The target was a RidA family protein with this sequence: MVRGAAGSRKRQTLPRGGEGDGDALINVAGQVPLDPNGNLVGENDITKQTQFVFEQISTILKAAGGSLSDVVKANIYVTDMSQYAKVAEVRNRYFAVNPPGTTFVEVSKLVKEGFMVEIEVQAAVQL

The starting binder was an antibody Fv: VH: QVQLVQSGAEVKKPGASVKVSCKAFGYTYTHYDMHWVRQAPGQGLEWVGWIFQPDDIINYAQKFQGRVTMTRDTSISTAYMELSRLRSDDTAVYYCARGDILEPEKEIWGQGTMVTVSS VL: DIQMTQSPSSVSASVGDRVTIACRASESIDFVVNWYQQRPGKAPQLLIYANSSLGSGVPSRFSGSGSGTDFTLTINSLQPEDFATYYCQQGSFGTATFGGGTKLEIK

Co-folded model of the target and the binder:
């Protein structure tokens, strides 16, 4: 699994959201490699699927006023753990600043045939 | 065909700064990382830092923190590494290297730039 | 920064030999280990990325493996062009560290 270069990178003590005295907690639902037209991106290419999924997460966080550096926890689901290093190489680029705690597990299937990776994150965004 | 061409050799005095350029040819700016790596004469490789597109995520090796700046100018397809407050042990060949996140099996290195720091 | 300790620092071998080069990380890492070949007077070239994947145009006699702190590069049936210096590199979370190198010399 991942050893973090630094522990949790965002606010070691997170205030509860909605109080106006700290960060908002943003939960990003598991992202899958589908483009806006519902087409699979990166068929048989876990690297391309992973890159696309990270770009989707980045876009969602930016719309909420944050960025990938605000992520404090990530869960990464793959259908084939033998390809872990390929996923990790992509993750290490996107999470280079303030890397989060990461859980990485193999699952037997994801919701649609051809999906090799799904990623969900929790971010602490300063408003 | 992608090529990285670096600026020419530099001779500097201690305390000066150097800025090495790395120009890409046959290259489209998408999701790439550009590394800077140095090698002192007769020594091994030492990572200096990197910049990752598209968000300009930058990390420097701890040894160089505070003395190195990596930038790019996409209008001329050129990356730069500037190292300040030079000392004699900064004498090395400085390489740029580019990886494409979507083609990780391919990595392109520049020819290297010799930087000599002497009194 | 994570330290990579590479061994041996040099090795003498003959064409046709099998050679194994080791790298040890100062803490457990996530399989993001690359291997580079550098011939004298040349820039380094990628051999192995993501622990075990071959770089473009790299012959199948090169292989990488490992987990946790211990990683290896194996060269089966050495060829004359394989006499060079080899470096491991870890690439965790936007930082990178090279091992000290292993010079492979003809016996």
């Amino acid at each position: 699994m991942v050893r973090g270069a630094a522990g949790s990178r965002k606010r070691q003590t997170l205030p509860r959201g909605g109080e106006g005295d700290g960060d908002a907690l943003i939960n990003v639902a598991g992202q899958v490699p589908l483009d806006p037209n519902g087409n699979l991106v990166g068929e048989n290419d876990i690297t391309k699927q992973t890159q696309f999924v990270f770009e989707q997460i980045s876009t969602i966080l930016k719309a909420a006023g944050g960025s990938l550096s605000d992520v404090v926890k990530a869960n990464i689901y793959v259908t084939d753990m033998s390809q872990y290093a390929k996923v990790a190489e992509v993750r290490n680029r996107y999470f280079a600043v303030n890397p989060p705690g990461t859980t990485f597990v193999e699952v037997s299937k994801l919701v649609k045939e051809g999906f090799m990776v799904e990623i969900e994150v929790q971010a602490a965004v300063q408003l | 065909q992608v090529q990285l061409v670096q600026s020419g050799a530099e001779v500097k005095k201690p305390g000066a700064s150097v800025k090495v350029s790395c120009k890409a040819f046959g290259y489209t700016y998408t999701h790439y990382d550009m590394h800077w790596v140095r090698q002192a004469p007769g020594q091994g490789l030492e990572w200096v830092g990197w910049i990752f597109q598209p968000d300009d995520i930058i990390n420097y090796a701890q040894k160089f923190q505070g003395r190195v700046t990596m930038t790019r100018d996409t209008s001329i397809s050129t990356a730069y590494m500037e190292l300040s407050r030079l000392r004699s042990d900064d004498t090395a060949v400085y390489y740029c290297a580019r990886g494409d996140i979507l083609e990780p099996e391919k990595e392109i290195w520049g020819q290297g730039t010799m930087v000599t720091v002497s009194s | 920064d994570i330290q990579m300790t590479q061994s041996p620092s040099s090795v003498s071998a003959s064409v046709g030999d099998r050679v194994t080069i080791a790298c040890r990380a100062s803490e457990s890492i996530d399989f993001v280990v690359n291997w580079y070949q550098q011939r004298p007077g040349k820039a380094p070239q990628l051999l192995i990325y993501a622990n075990s994947s071959l770089g473009s145009g790299v012959p199948s006699r090169f292989s990488g493996s490992g987990s946790g702190t211990d990683f290896t590069l194996t060269i089966n049936s050495l060829q004359p062009e394989d006499f060079a210096t080899y470096y491991c590199q870890q690439g965790s979370f936007g930082t990178a560290t090279f091992g000290g190198g292993t010079k492979l010399e003809i016996k």

The site was largely helical, running across T47 to L68 and Y84 to F95 and continuing into a loop bearing A96, V97 and P99. Target residues appear here without a prefix, while H: and L: mark the binder's heavy and light chains, each numbered sequentially rather than by an antibody scheme. None of these binders was made or assayed; all structures and binding effects were computed. Each mutant was compared with the working design, the best so far, which at first was the starting Fv.

The first mutant combined H:H31F, H:I101F and L:V32T. H:H31 had hydrogen-bonded to E55, H:I101 had rested against Q51, V90, R93 and Y94, and L:V32 against A88 and E89. With these mutations in place, predicted binding fell sharply. The complex could not be modelled reliably, so the new contacts were unknown, and no single mutation could be blamed.

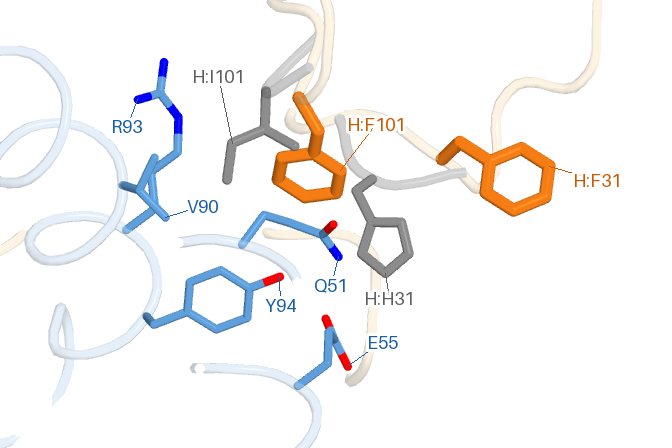
H:I101F and H:H31F are laid onto the earlier pose near Q51, E55, V90, R93 and Y94, with old side chains gray, new ones orange and target residues blue. Only one of the repeated predictions is pictured each time, with dashes for its possible hydrogen bonds; the discussion ignores those that don't recur across predictions.

Next came H:I101S, which changed only the isoleucine lying against Q51, V90, R93 and Y94. It was predicted to hurt binding. Again no trustworthy pose emerged, although a small, polar serine would plausibly cover that patch poorly.

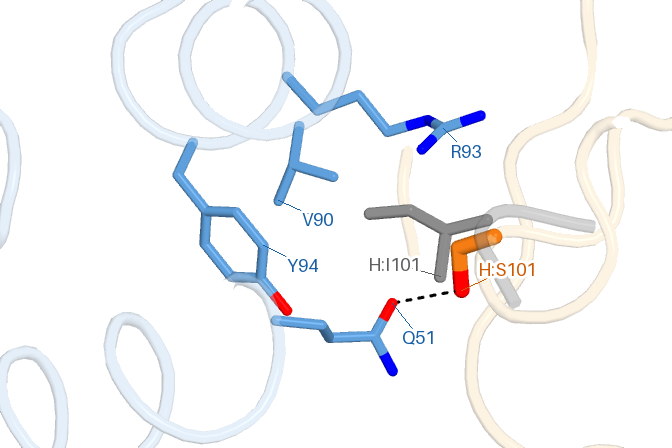
H:I101S is shown with Q51, V90, R93 and Y94.

L:G91N added a side chain to a CDR-L3 glycine whose backbone hydrogen-bonded to N92. The computed outcome was a gain in binding, and this mutant became the working design. The asparagine kept the same backbone bond. Elsewhere L:N51 met A85 and some heavy-chain packing was lost, so the contacts offered no clear explanation.

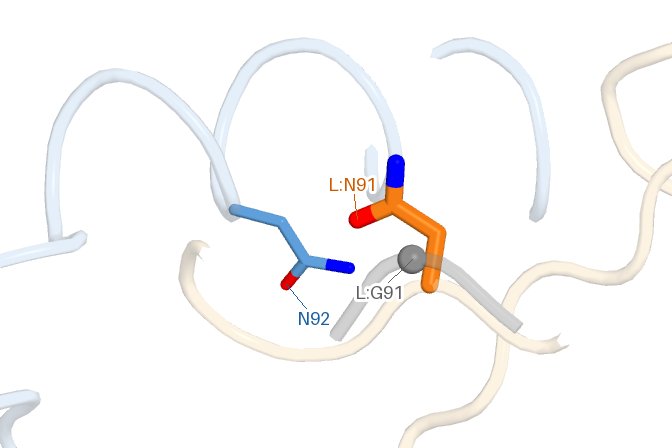
L:G91N is shown with N92.

L:V32T, now on its own, placed a hydroxyl in CDR-L1 where valine had touched A85, A88 and E89. The binder bearing it was expected to stick less well than the working design. Threonine retained A88 and E89 and hydrogen-bonded to N92, while nearby contacts were reshuffled, with L:N51 leaving A85 and L:F93 leaving F95. The new bond may not have repaid the cost of stripping water from the hydroxyl.

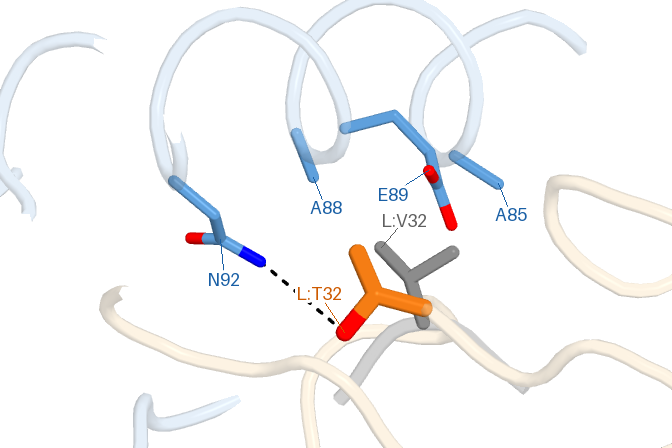
L:V32T is shown with A85, A88, E89 and N92.

L:F93G removed a CDR-L3 ring that lay against S8, R91, F95 and P99. With glycine in place, modelled binding fell. The residue only grazed N92 and P99, suggesting that the ring's broad nonpolar surface had been useful there.

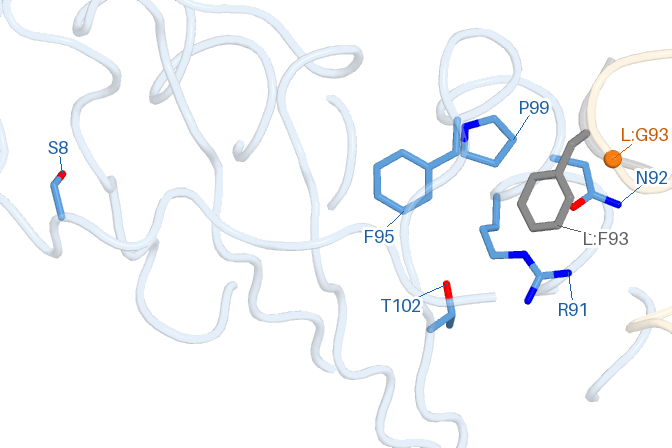
L:F93G is shown with S8, R91, N92, F95, P99 and T102.

H:D55L altered a CDR-H2 aspartate that had formed a salt bridge with K62 at the start but scarcely reached it in the working design. The mutation was predicted to help binding greatly and was carried forward. Leucine settled against Y94, H:H31 hydrogen-bonded to Q51, and H:W50 and H:I57 met A96, although H:D33 and H:I101 lost some packing. A hydrophobic side chain probably suited the tyrosine ring better than a poorly paired charge did.

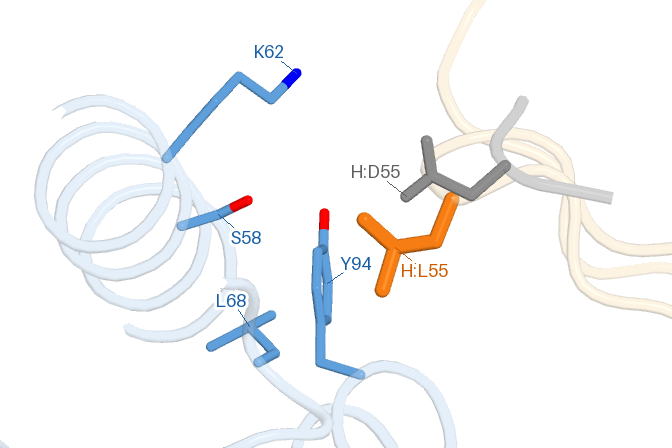
H:D55L is shown with S58, K62, L68 and Y94.

L:F31I replaced a CDR-L1 phenylalanine that by then had no consistent contact with the target. The predicted outcome was no real change in binding, and the working design stood. Isoleucine found no lasting partner either, as might be expected at the rim of an interface.

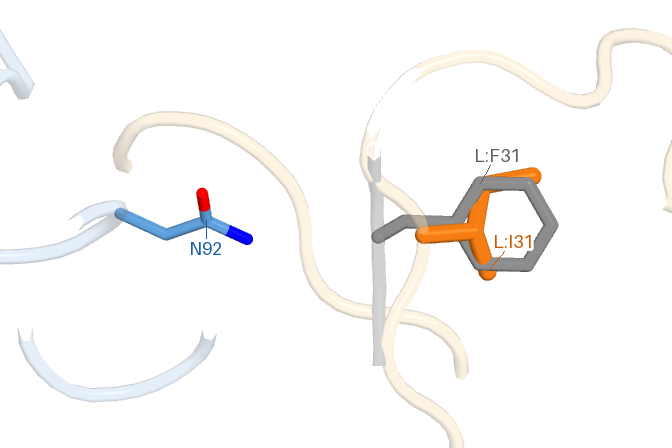
L:F31I is shown with N92.

H:F52Y added a hydroxyl to the CDR-H2 ring resting against R93 and Y94. This binder was computed to hold the target far less well than the working design. Tyrosine kept R93 but lost Y94. Although H:I101 regained V90 and Y94, H:H31 lost its bond to Q51 and H:P104 left T47. The site may have had no comfortable room for an extra polar group.

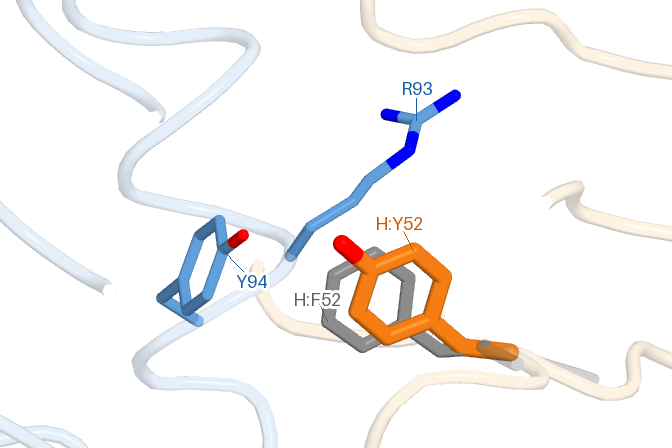
H:F52Y is shown with R93 and Y94.

H:I101Q returned to the CDR-H3 isoleucine, which now only brushed T47, Q51 and R93. With glutamine in place, predicted binding dropped. The new side chain lay against R93 and hydrogen-bonded to it, but H:H31 lost its bond to Q51 and H:L102 parted from K48. Together with the serine result, this suggested that polar residues suited the position poorly, even when they found a partner.

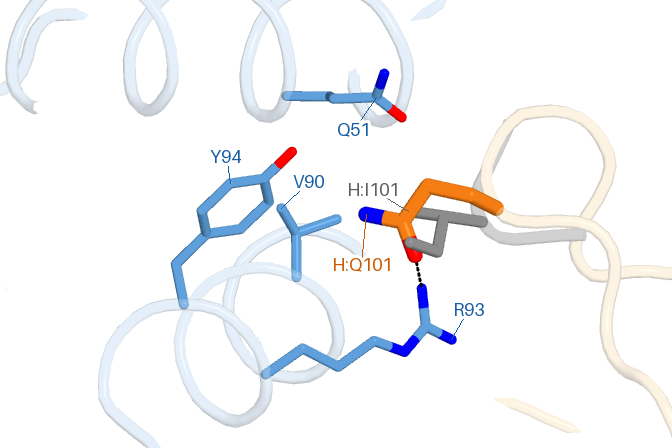
H:I101Q is shown with Q51, V90, R93 and Y94.

L:F31N exchanged the unengaged CDR-L1 phenylalanine for a small amide. It made no appreciable difference to modelled binding and was not kept. Asparagine touched Y84 while L:N51 lost A85, perhaps an even trade.

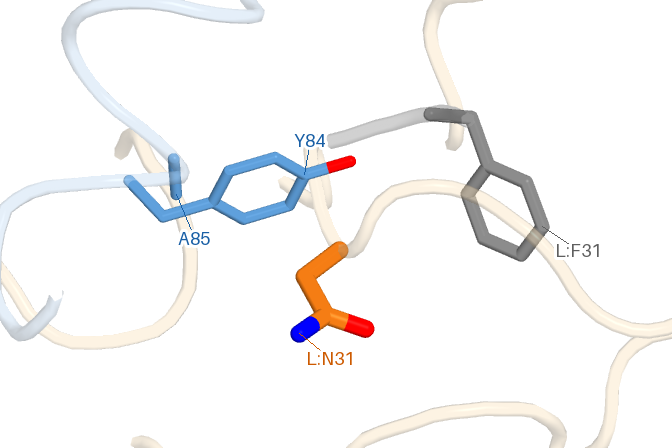
L:F31N is shown with Y84 and A85, with the old binder laid onto the new pose.

L:S53E put an acid in CDR-L2, where serine had only just reached K86. The outcome was essentially unchanged predicted binding, so the serine stayed. Glutamate did lie alongside K86 and form a salt bridge with it. Such pairs often yield little when water already solvates both charges well, which may have been the case here.

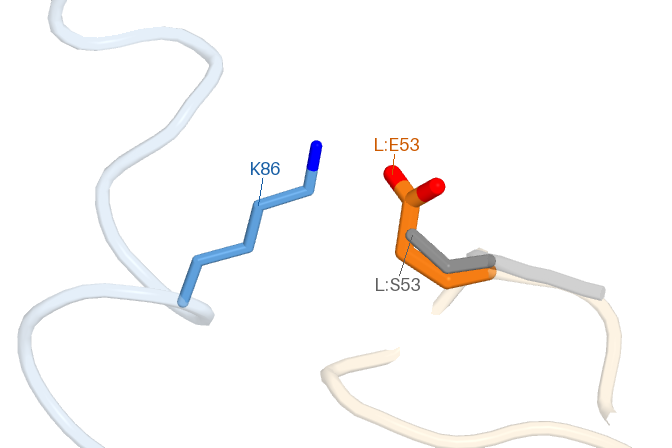
L:S53E is shown with K86.

Another mutant joined L:F31I to two CDR-L3 mutations, L:S92G and L:A96Y. L:S92 had lightly touched N92, while L:F31 and L:A96 had no regular partners. The binder bearing all three was predicted to stick better than the working design, and replaced it. L:I31 and L:G92 merely skimmed N92, as L:Y96 did R93. Elsewhere H:L55 reached L68, and L:D30 lost a hydrogen bond to Y84. These contacts did not clearly explain the gain. Since L:F31I alone had been neutral, the CDR-L3 changes or the combination probably mattered, but no one mutation could be credited.

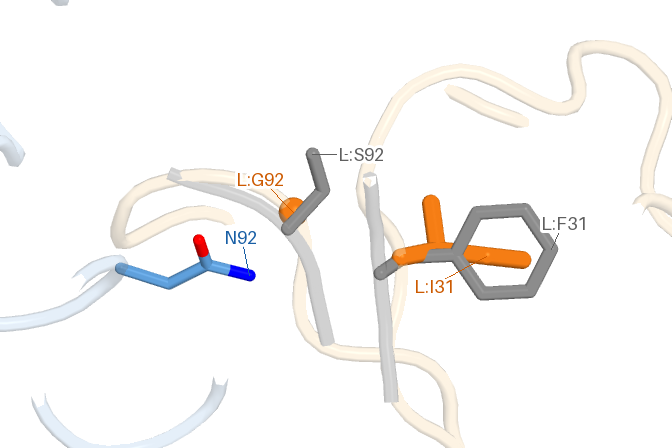
L:S92G and L:F31I are shown with N92.

H:F52L swapped the ring against R93 and Y94 for a smaller, branched side chain. With leucine in place, computed binding fell steeply. Leucine still touched both residues, but its neighbours lost contacts: H:P54 with Y94, H:L55 with L68 and H:I57 with V97. Hydrophobicity alone seemed insufficient, and the phenyl ring's shape may have helped seat the whole loop.

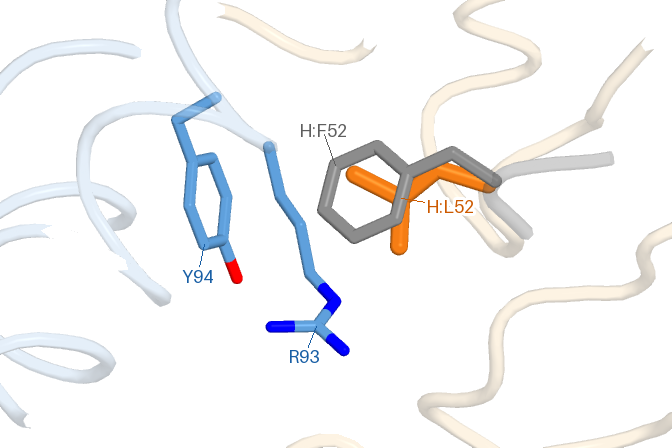
H:F52L is shown with R93 and Y94.

H:F52N was combined with L:Y49F and L:Y96F. H:F52 had lain against R93 and Y94, the framework residue L:Y49 had grazed K86 and E89, and L:Y96 had grazed R93. Together the mutations were predicted to hurt binding severely. H:N52 lost Y94 and hardly reached R93. L:F49 and L:F96 made only faint contact with E89 and R93, respectively, and L:D30 gained a backbone hydrogen bond with R91. Given the other H:F52 mutants, losing that ring was the likeliest cause, though this mutant did not isolate it.

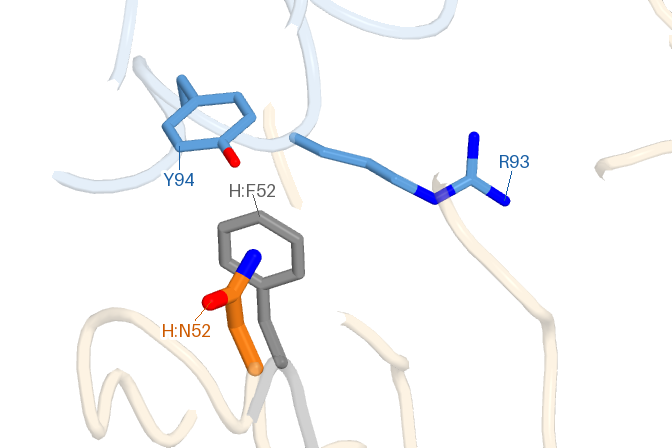
H:F52N is shown with R93 and Y94.

The best design overall carried H:D55L, L:F31I, L:G91N, L:S92G and L:A96Y. It had a confidently modelled interface and was predicted to bind far better than the start: VH: QVQLVQSGAEVKKPGASVKVSCKAFGYTYTHYDMHWVRQAPGQGLEWVGWIFQPLDIINYAQKFQGRVTMTRDTSISTAYMELSRLRSDDTAVYYCARGDILEPEKEIWGQGTMVTVSS VL: DIQMTQSPSSVSASVGDRVTIACRASESIDIVVNWYQQRPGKAPQLLIYANSSLGSGVPSRFSGSGSGTDFTLTINSLQPEDFATYYCQQNGFGTYTFGGGTKLEIK

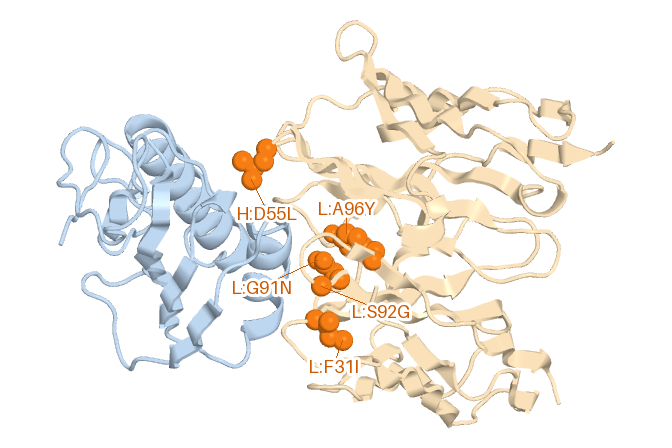
The whole final complex is shown with the target pale blue, the binder pale orange and the side chains that differ from the start as orange spheres.

Taken together, the predictions favored a nonpolar CDR-H2 surface around R93 and Y94, with phenylalanine at H:52 and leucine rather than aspartate at H:55, within reach of L68. They also favored isoleucine at H:101, valine at L:32 against A88 and E89, and phenylalanine at L:93 across R91, F95 and P99. Asparagine was preferred to glycine at L:91, and L:I31, L:G92 and L:Y96 were favored as a set. Around this packing lay salt bridges from H:D33 to R93 and L:D30 to R91, and a backbone bond from L:G94 to N92, although those binder positions were never varied.

The models disfavored tyrosine or leucine at H:52, polar side chains at H:101 or L:32, and removal of the ring at L:93, while single changes at L:31 and L:53 mattered little. On this target, well-fitted nonpolar side chains did more for predicted binding than an added hydrogen bond or salt bridge alone.